# A nanobody against a PqqD family protein

An asparagine in a short loop, between a strand and a helix, lies at the heart of this site on a PqqD family protein from Lachnospiraceae. The sequence shown may be one domain of the protein.

Target: METCRRVKIAVRRHVMYKRRERPYQKIKNDTRTLVLAGDQKSIIILNETAFVIWETCDGLNLRELVKKILELYKLPEEEYQATIENDCQNILTYLAENGLIKEYH

Starting nanobody: EVKLVESGGGLVQPGGSLRLSCAASGSTSNLSPIGWYRQTPGKQRDLVADIRWLVIKNYGDSVKGRFTISRDNTKNTVYLQMNSLKPEDTAVYYCYGLSVGARDYWGQGTQVTVSS

The predicted pose of the binder on its target:
């Protein structure tokens, strides 16, 4: 378990994220955003956290993204880094699966 | 898919305290907001408190200063500490979470009754 987790973390350090432009519309008086997925047929809905990550991730690796999120919300790195990193990893996977970002090296 | 299960409801006297728990069967880190609504018969569900993914807490006006929401990420659990309870706090309390794909998840509800 520990060895598998270390390998996964190391691989993710070299991955960069490219935001894909997609038509979207923020729902009035709501935290949700409607987005046309990469298949250009499906409408997906992003929560506020997923939208912020989608707007912020372009040209960053995971470590840089986490640092930017911590700065954006003025959160102490020592206290929140691991939680934000886990959240970012899960959300970036979802965004990639729906064609809103792609990974590159 | 996330399953939310509330616990901790019950009968309490005015001025008393209760602590509600919402256990998630999956990761809560992607739920934003995650928190609590309450409903009395014949009325809409009202926001009590929620946490944005980044630990930003919001409270309904009627509960500010009396209720505290918190999250224990290691247990995938969100808590609502309710102090200085009033009869008007009587309601069914629902755990609520909005997933990354913006799917609503609701618990089944737990009854809180504040009465002499």
């Amino acid at each position: 378990m520990e060895t598998c987790r270390r390998v996964k973390i190391a691989v993710r350090r070299h991955v960069m994220y490219k935001r894909r432009e997609r038509p979207y519309q923020k729902i009035k008086n709501d935290t949700r955003t409607l987005v046309l997925a990469g298949d250009q047929k499906s409408i997906i809905i992003l929560n506020e956290t997923a939208f912020v990550i989608w707007e912020t991730c372009d040209g960053l690796n995971l470590r840089e993204l986490v640092k930017k999120i911590l700065e954006l919300y003025k959160l102490p790195e020592e206290e929140y880094q691991a939680t934000i990193e886990n959240d970012c990893q899960n959300i970036l996977t979802y965004l990639a699966e729906n064609g809103l970002i792609k990974e590159y090296h | 898919e996330v399953k939310l299960v509330e616990s901790g409801g019950g009968l309490v006297q005015p001025g008393g305290s209760l602590r509600l728990s919402c256990a998630a069967s999956g990761s809560t880190s992607n739920l934003s907001p995650i928190g609590w609504y309450r409903q009395t018969p014949g009325k809409q569900r009202d926001l009590v408190a929620d946490i944005r993914w980044l630990v930003i807490k919001n409270y309904g006006d009627s509960v500010k200063g009396r209720f505290t929401i918190s999250r224990d990420n290691t247990k995938n659990t969100v808590y609502l500490q309710m102090n200085s309870l009033k009869p008007e706090d009587t309601a069914v309390y629902y755990c609520y979470g909005l997933s990354v794909g913006a799917r609503d998840y609701w618990g089944q509800g737990t009854q809180v009754t504040v009465s002499s």

That asparagine is the target's Asn47. Numbering is sequential along each chain, with no antibody scheme. All structures and binding outcomes here come from computation, not measurement. Each candidate substitutes residues in the baseline, the best nanobody so far, and is compared with it.

## 1. P33Y

Q: The binder's Pro33, in CDR1, only grazes target Thr31. What does tyrosine do here?

A: P33Y is predicted to impair binding. No reliable pose emerges, perhaps because the loop needs proline's shape.

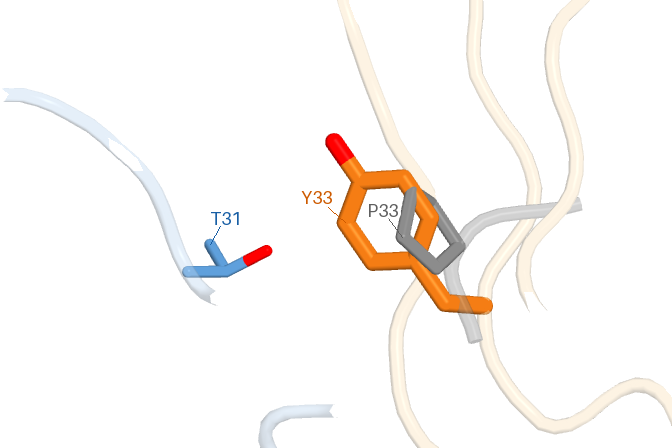
P33Y beside Thr31, with the old side chain gray, the new one orange and target residues blue. These views use one predicted model apiece and draw its polar contacts as dashes; the text goes by what most predictions agree on, which may be fewer bonds.

## 2. P33L

Q: How does leucine fare at the same spot near target Thr31?

A: It scores below the baseline. Its pose is also uncertain, suggesting that the problem goes beyond tyrosine's bulk.

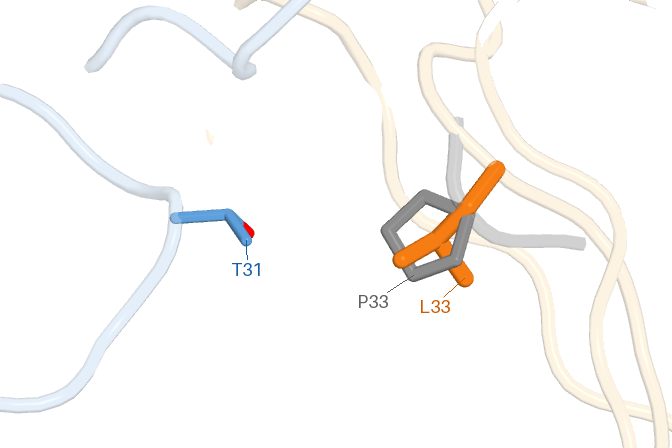
P33L overlaid on the earlier pose, beside Thr31.

## 3. L98K

Q: Leu98 in CDR3 rests against target Arg32 and Asn47, and its backbone hydrogen-bonds to Asn47. What about lysine?

A: Predicted binding is reduced. The model cannot place this candidate confidently; a positive charge near Arg32 may be unfavorable.

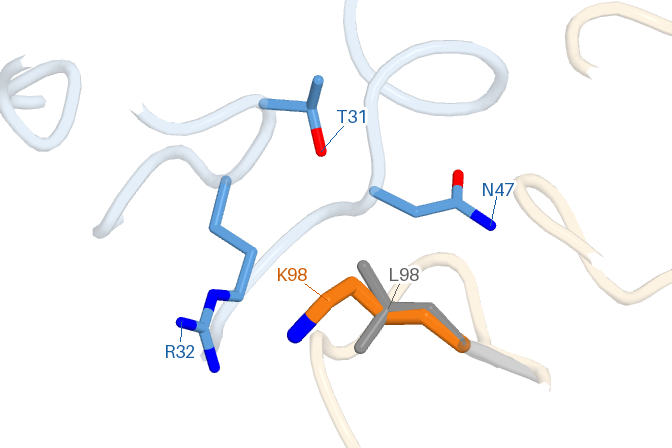
L98K overlaid on the earlier pose, with Thr31, Arg32 and Asn47.

## 4. L54P

Q: Leu54 in CDR2 leans on Ile84 in a target helix. What happens with proline?

A: L54P is expected to enhance affinity greatly and becomes the baseline. Pro54 lies against target Tyr73 and Leu75 instead. Its ring probably supplies nonpolar contact while stiffening the loop.

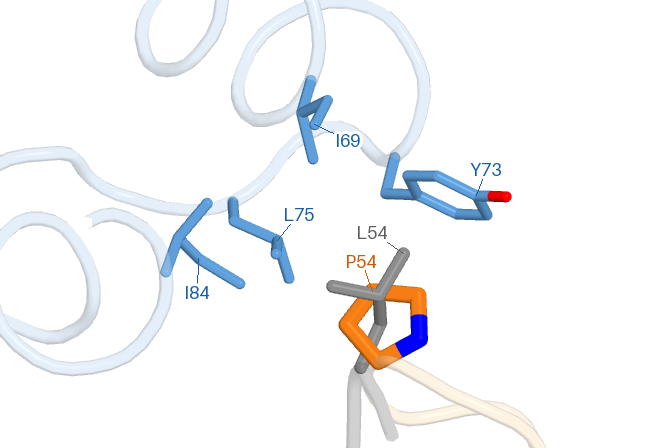
L54P with Ile69, Tyr73, Leu75 and Ile84.

## 5. R52A/D104L

Q: Arg52 in CDR2 touches target Thr31 and Glu48, while Asp104 in CDR3 forms a salt bridge with target Arg32. What if both lose their charge?

A: The pair is far inferior by the score. Ala52 hardly reaches Glu48, Leu104 has no stable partner, and the binder's Ser29 and Trp53 lose contacts with target Asp87. Either substitution could be responsible.

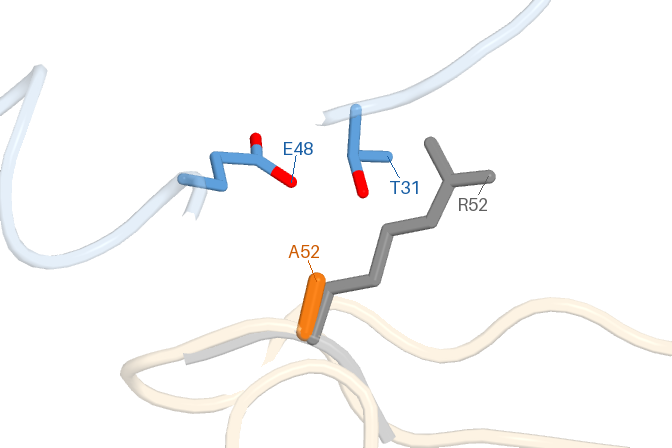
R52A with Thr31 and Glu48.

## 6. L98R

Q: What does arginine do in place of Leu98, against target Arg32 and Asn47?

A: It is predicted to impair binding. Arg98 gains a salt bridge to target Asp30 and a hydrogen bond to Thr31, but sits close to Arg32. Repulsion may outweigh those gains, and several CDR1 and CDR2 contacts also shift.

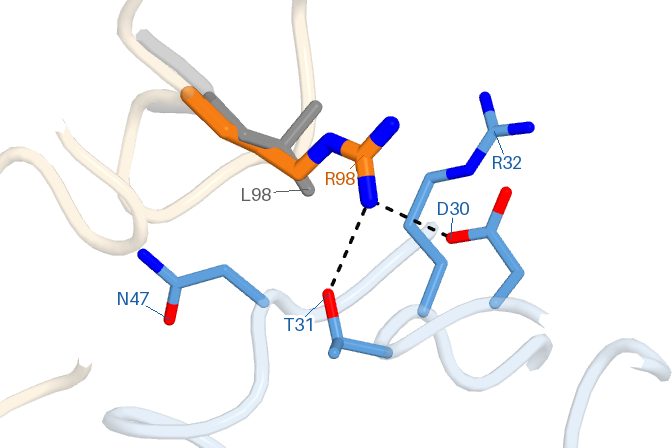
L98R with Asp30, Thr31, Arg32 and Asn47.

## 7. R52K

Q: Arg52 lies against target Thr31 and Glu48. How does lysine compare?

A: Predicted binding is essentially unchanged, and the baseline stays. Lys52 touches only Thr31, so close contact with Glu48 seems dispensable, at least with a long, positive side chain here.

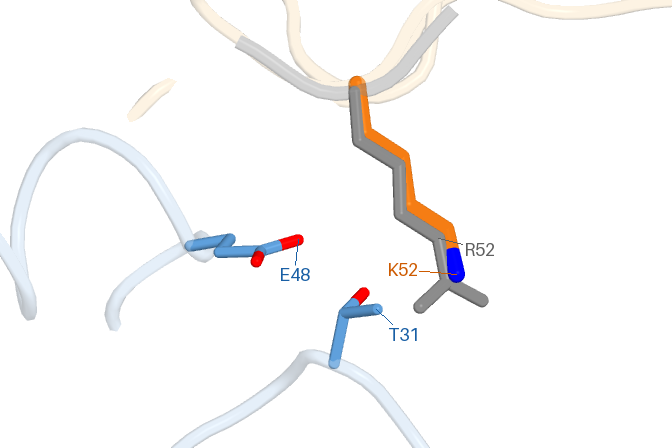
R52K with Thr31 and Glu48.

## 8. S29F/P54S

Q: Ser29 in CDR1 hydrogen-bonds to target Asp87, and Pro54 meets target Tyr73 and Leu75. What follows from phenylalanine and serine, respectively?

A: This candidate scores below the baseline. Phe29 touches Asp87 without the hydrogen bond, Ser54 makes no lasting contact, and the binder's Trp53 loses Asp87. The two effects cannot be separated.

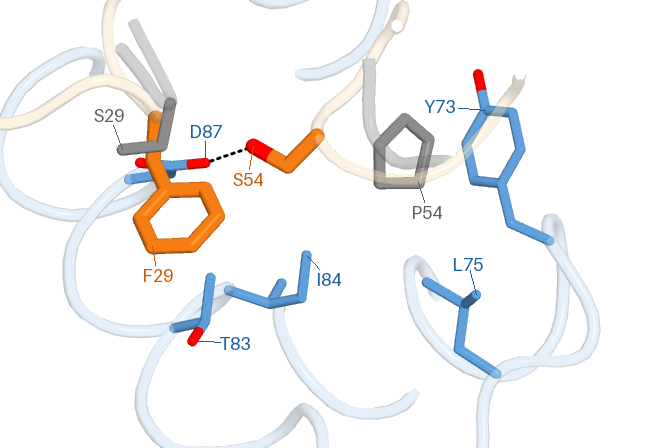
S29F/P54S with Tyr73, Leu75, Thr83, Ile84 and Asp87.

## 9. L98N

Q: How does neutral, polar asparagine fare where Leu98 meets target Arg32 and Asn47?

A: L98N is expected to reduce affinity sharply. The backbone bond to Asn47 survives, but the side-chain packing disappears, suggesting that leucine's nonpolar surface matters.

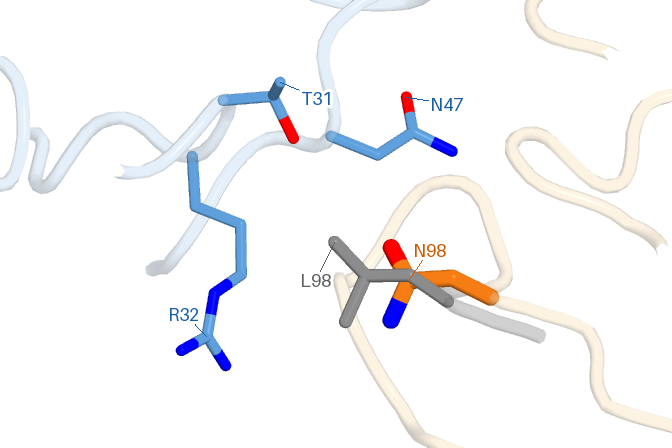
L98N with Thr31, Arg32 and Asn47.

## 10. R52W/A102R

Q: Arg52 contacts target Thr31 and Glu48, and Ala102 in CDR3 nestles against target Arg32 and Ile45. What do tryptophan at 52 and arginine at 102 do?

A: Predicted binding is greatly reduced. With no dependable pose, the cause is unclear; tryptophan's bulk and another positive charge near Arg32 are both plausible.

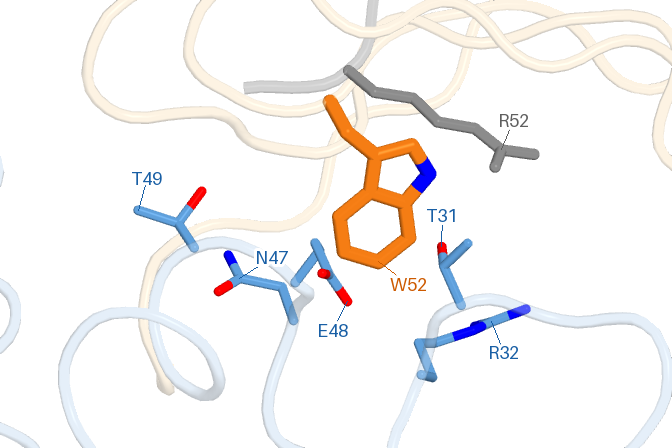
R52W with Thr31, Arg32, Asn47, Glu48 and Thr49.

## 11. S32N/D104E

Q: In this baseline, the binder's Ser32 in CDR1 only brushes target Thr31, Asn47, Glu48 and Thr49, while Asp104 pairs with target Arg32. What about slightly longer polar side chains at both?

A: The pair is superior by the score and is carried forward. Asn32 hydrogen-bonds to Thr49, Glu104 keeps the salt bridge, and the binder's Trp53 gains contact with target Tyr73. Extra reach may help, though neither substitution can be credited alone.

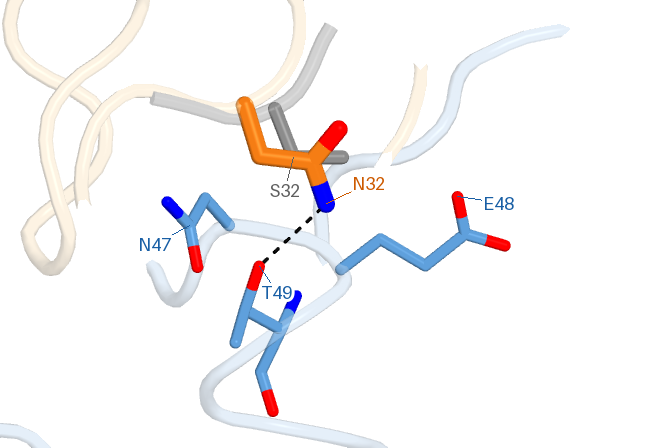
S32N with Asn47, Glu48 and Thr49.

## 12. R52G/L98F

Q: Arg52 now forms a salt bridge with target Glu48, and Leu98 still meets target Arg32 and Asn47. What happens with glycine at 52 and phenylalanine at 98?

A: The candidate scores far below the baseline. Its placement is unresolved, so the lost charge and the larger ring both remain possible causes.

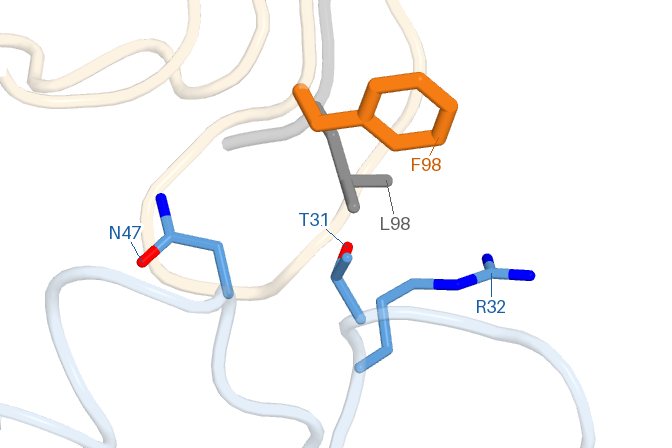
L98F with Thr31, Arg32 and Asn47.

## 13. L98N

Q: Leu98 retains its contacts with target Arg32 and Asn47. How does asparagine fare on the updated baseline?

A: It is again predicted to impair binding severely. This time no trustworthy pose is found, and the substitutions at 32 and 104 evidently do not compensate.

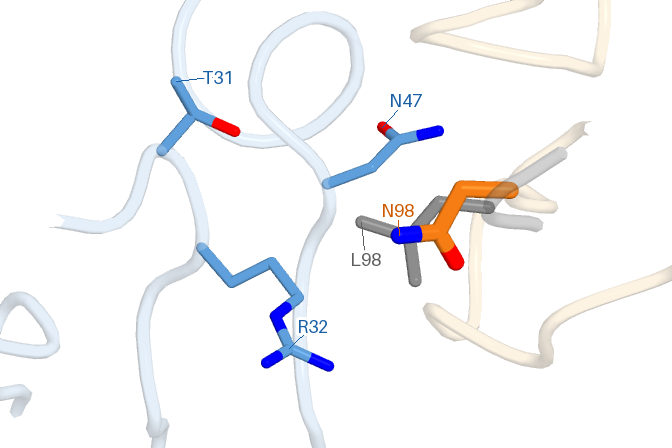
L98N with Thr31, Arg32 and Asn47.

## 14. A102G

Q: Ala102 sits against Arg32 and Ile45 on the target's strands. What does removing its methyl group do?

A: Predicted binding is improved, and A102G joins the baseline. Gly102 hydrogen-bonds to Arg32 through its backbone. Glycine's small size and flexibility probably allow that approach.

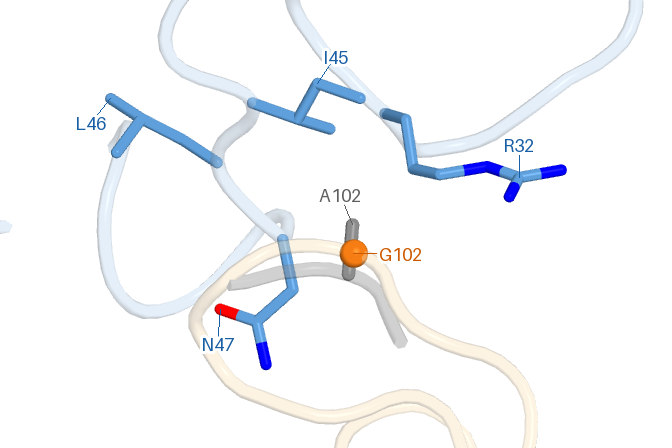
A102G with Arg32, Ile45, Leu46 and Asn47.

## 15. P54G

Q: Pro54 rests on target Tyr73 and Leu75. How does glycine fare here?

A: It is far inferior by the score. Gly54 has no steady contact, the binder's Trp53 loses its hydrogen bond to target Asp87, and its Asn30 leaves target Ile91. Contacts gained elsewhere fail to compensate, consistent with a need for proline's ring and rigidity.

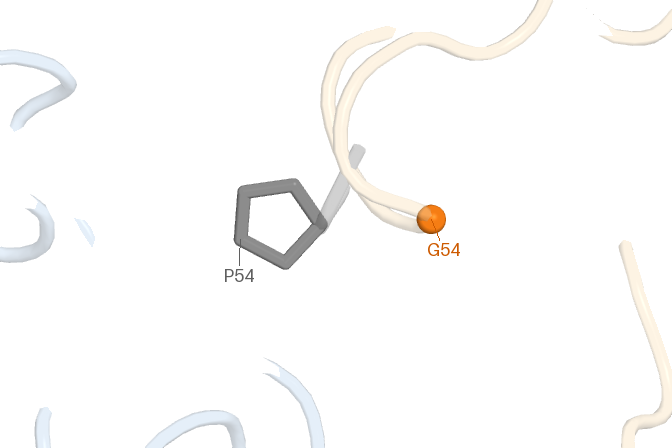
P54G, with the old binder overlaid on the new pose and no target residue close enough to draw.

## 16. N32Y

Q: The binder's Asn32 hydrogen-bonds to target Thr49. What does tyrosine do instead?

A: N32Y is expected to reduce affinity substantially. Tyr32 makes a backbone hydrogen bond with target Asn47 but loses Thr49. A compact polar group probably suits this spot better than a large ring.

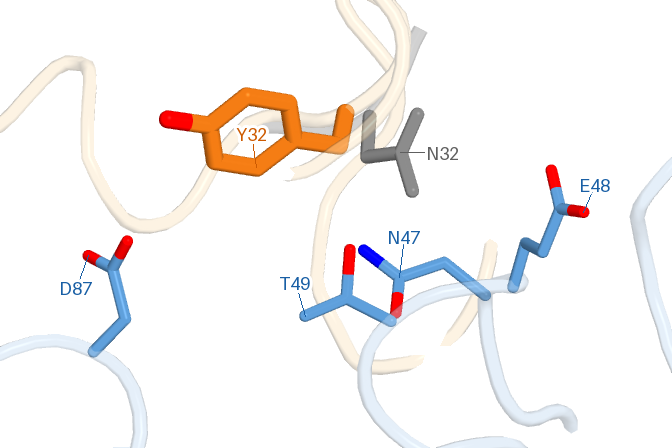
N32Y with Asn47, Glu48, Thr49 and Asp87.

## 17. L98G

Q: Leu98 lies against target Arg32, with its backbone bonded to Asn47. What if its side chain is removed?

A: L98G scores far below the baseline. Gly98 only skims Asn47, suggesting that leucine both provides packing and steadies the backbone.

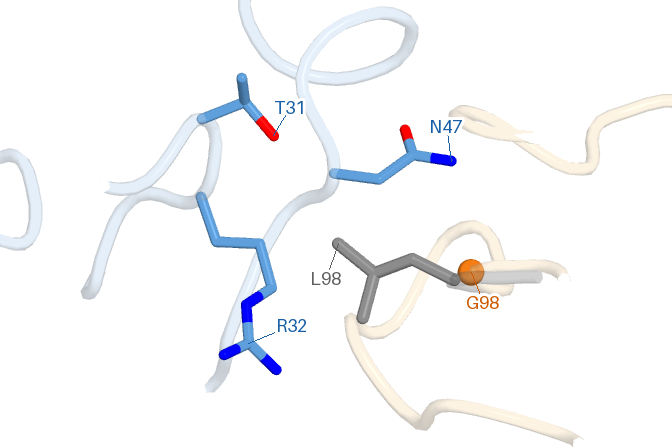
L98G with Thr31, Arg32 and Asn47.

## What this target wants

The best design is candidate 14, carrying S32N/L54P/A102G/D104E. It scores far above the starting nanobody, and its interface is predicted with confidence.

Final nanobody: EVKLVESGGGLVQPGGSLRLSCAASGSTSNLNPIGWYRQTPGKQRDLVADIRWPVIKNYGDSVKGRFTISRDNTKNTVYLQMNSLKPEDTAVYYCYGLSVGGREYWGQGTQVTVSS

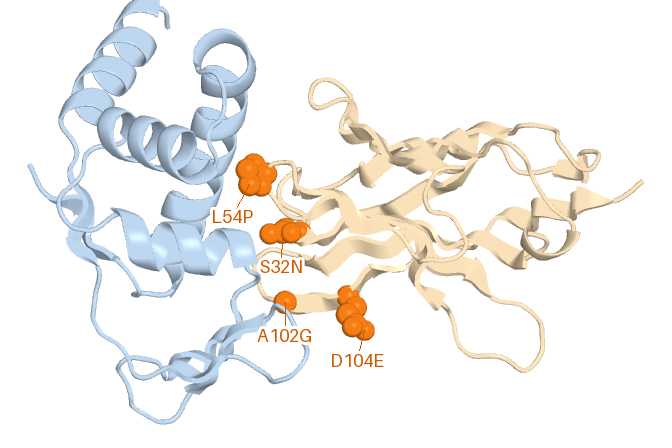
The final complex, with the target pale blue, the binder pale orange and the substituted side chains as orange spheres.

The predictions favor a binder that surrounds target Asn47 with backbone hydrogen bonds, here from Asn30, Leu98, Ser99 and Val100. Nonpolar side chains cover the target's helical face. The binder's Trp53 contacts Thr49, Val52, Ile53, Ile69, Tyr73 and Ile84, its Val55 meets Leu75 and Tyr80, and its Val100 meets Ile91 and Tyr94. Those three binder residues are never substituted, so their value is inferred from contacts alone.

Among the tested positions, the predictions favor rigid proline at 54, against target Tyr73 and Leu75, and a compact hydrogen-bonding residue at 32, facing target Thr49. Around target Arg32, they favor leucine at 98, glycine at 102 and an acidic side chain at 104. Position 52 accepts arginine or lysine.

They disfavor positive, polar or absent side chains at 98, glycine at 54, tyrosine at 32, and tyrosine or leucine in place of Pro33. A new salt bridge is no guarantee of better predicted binding, particularly when it brings like charges together.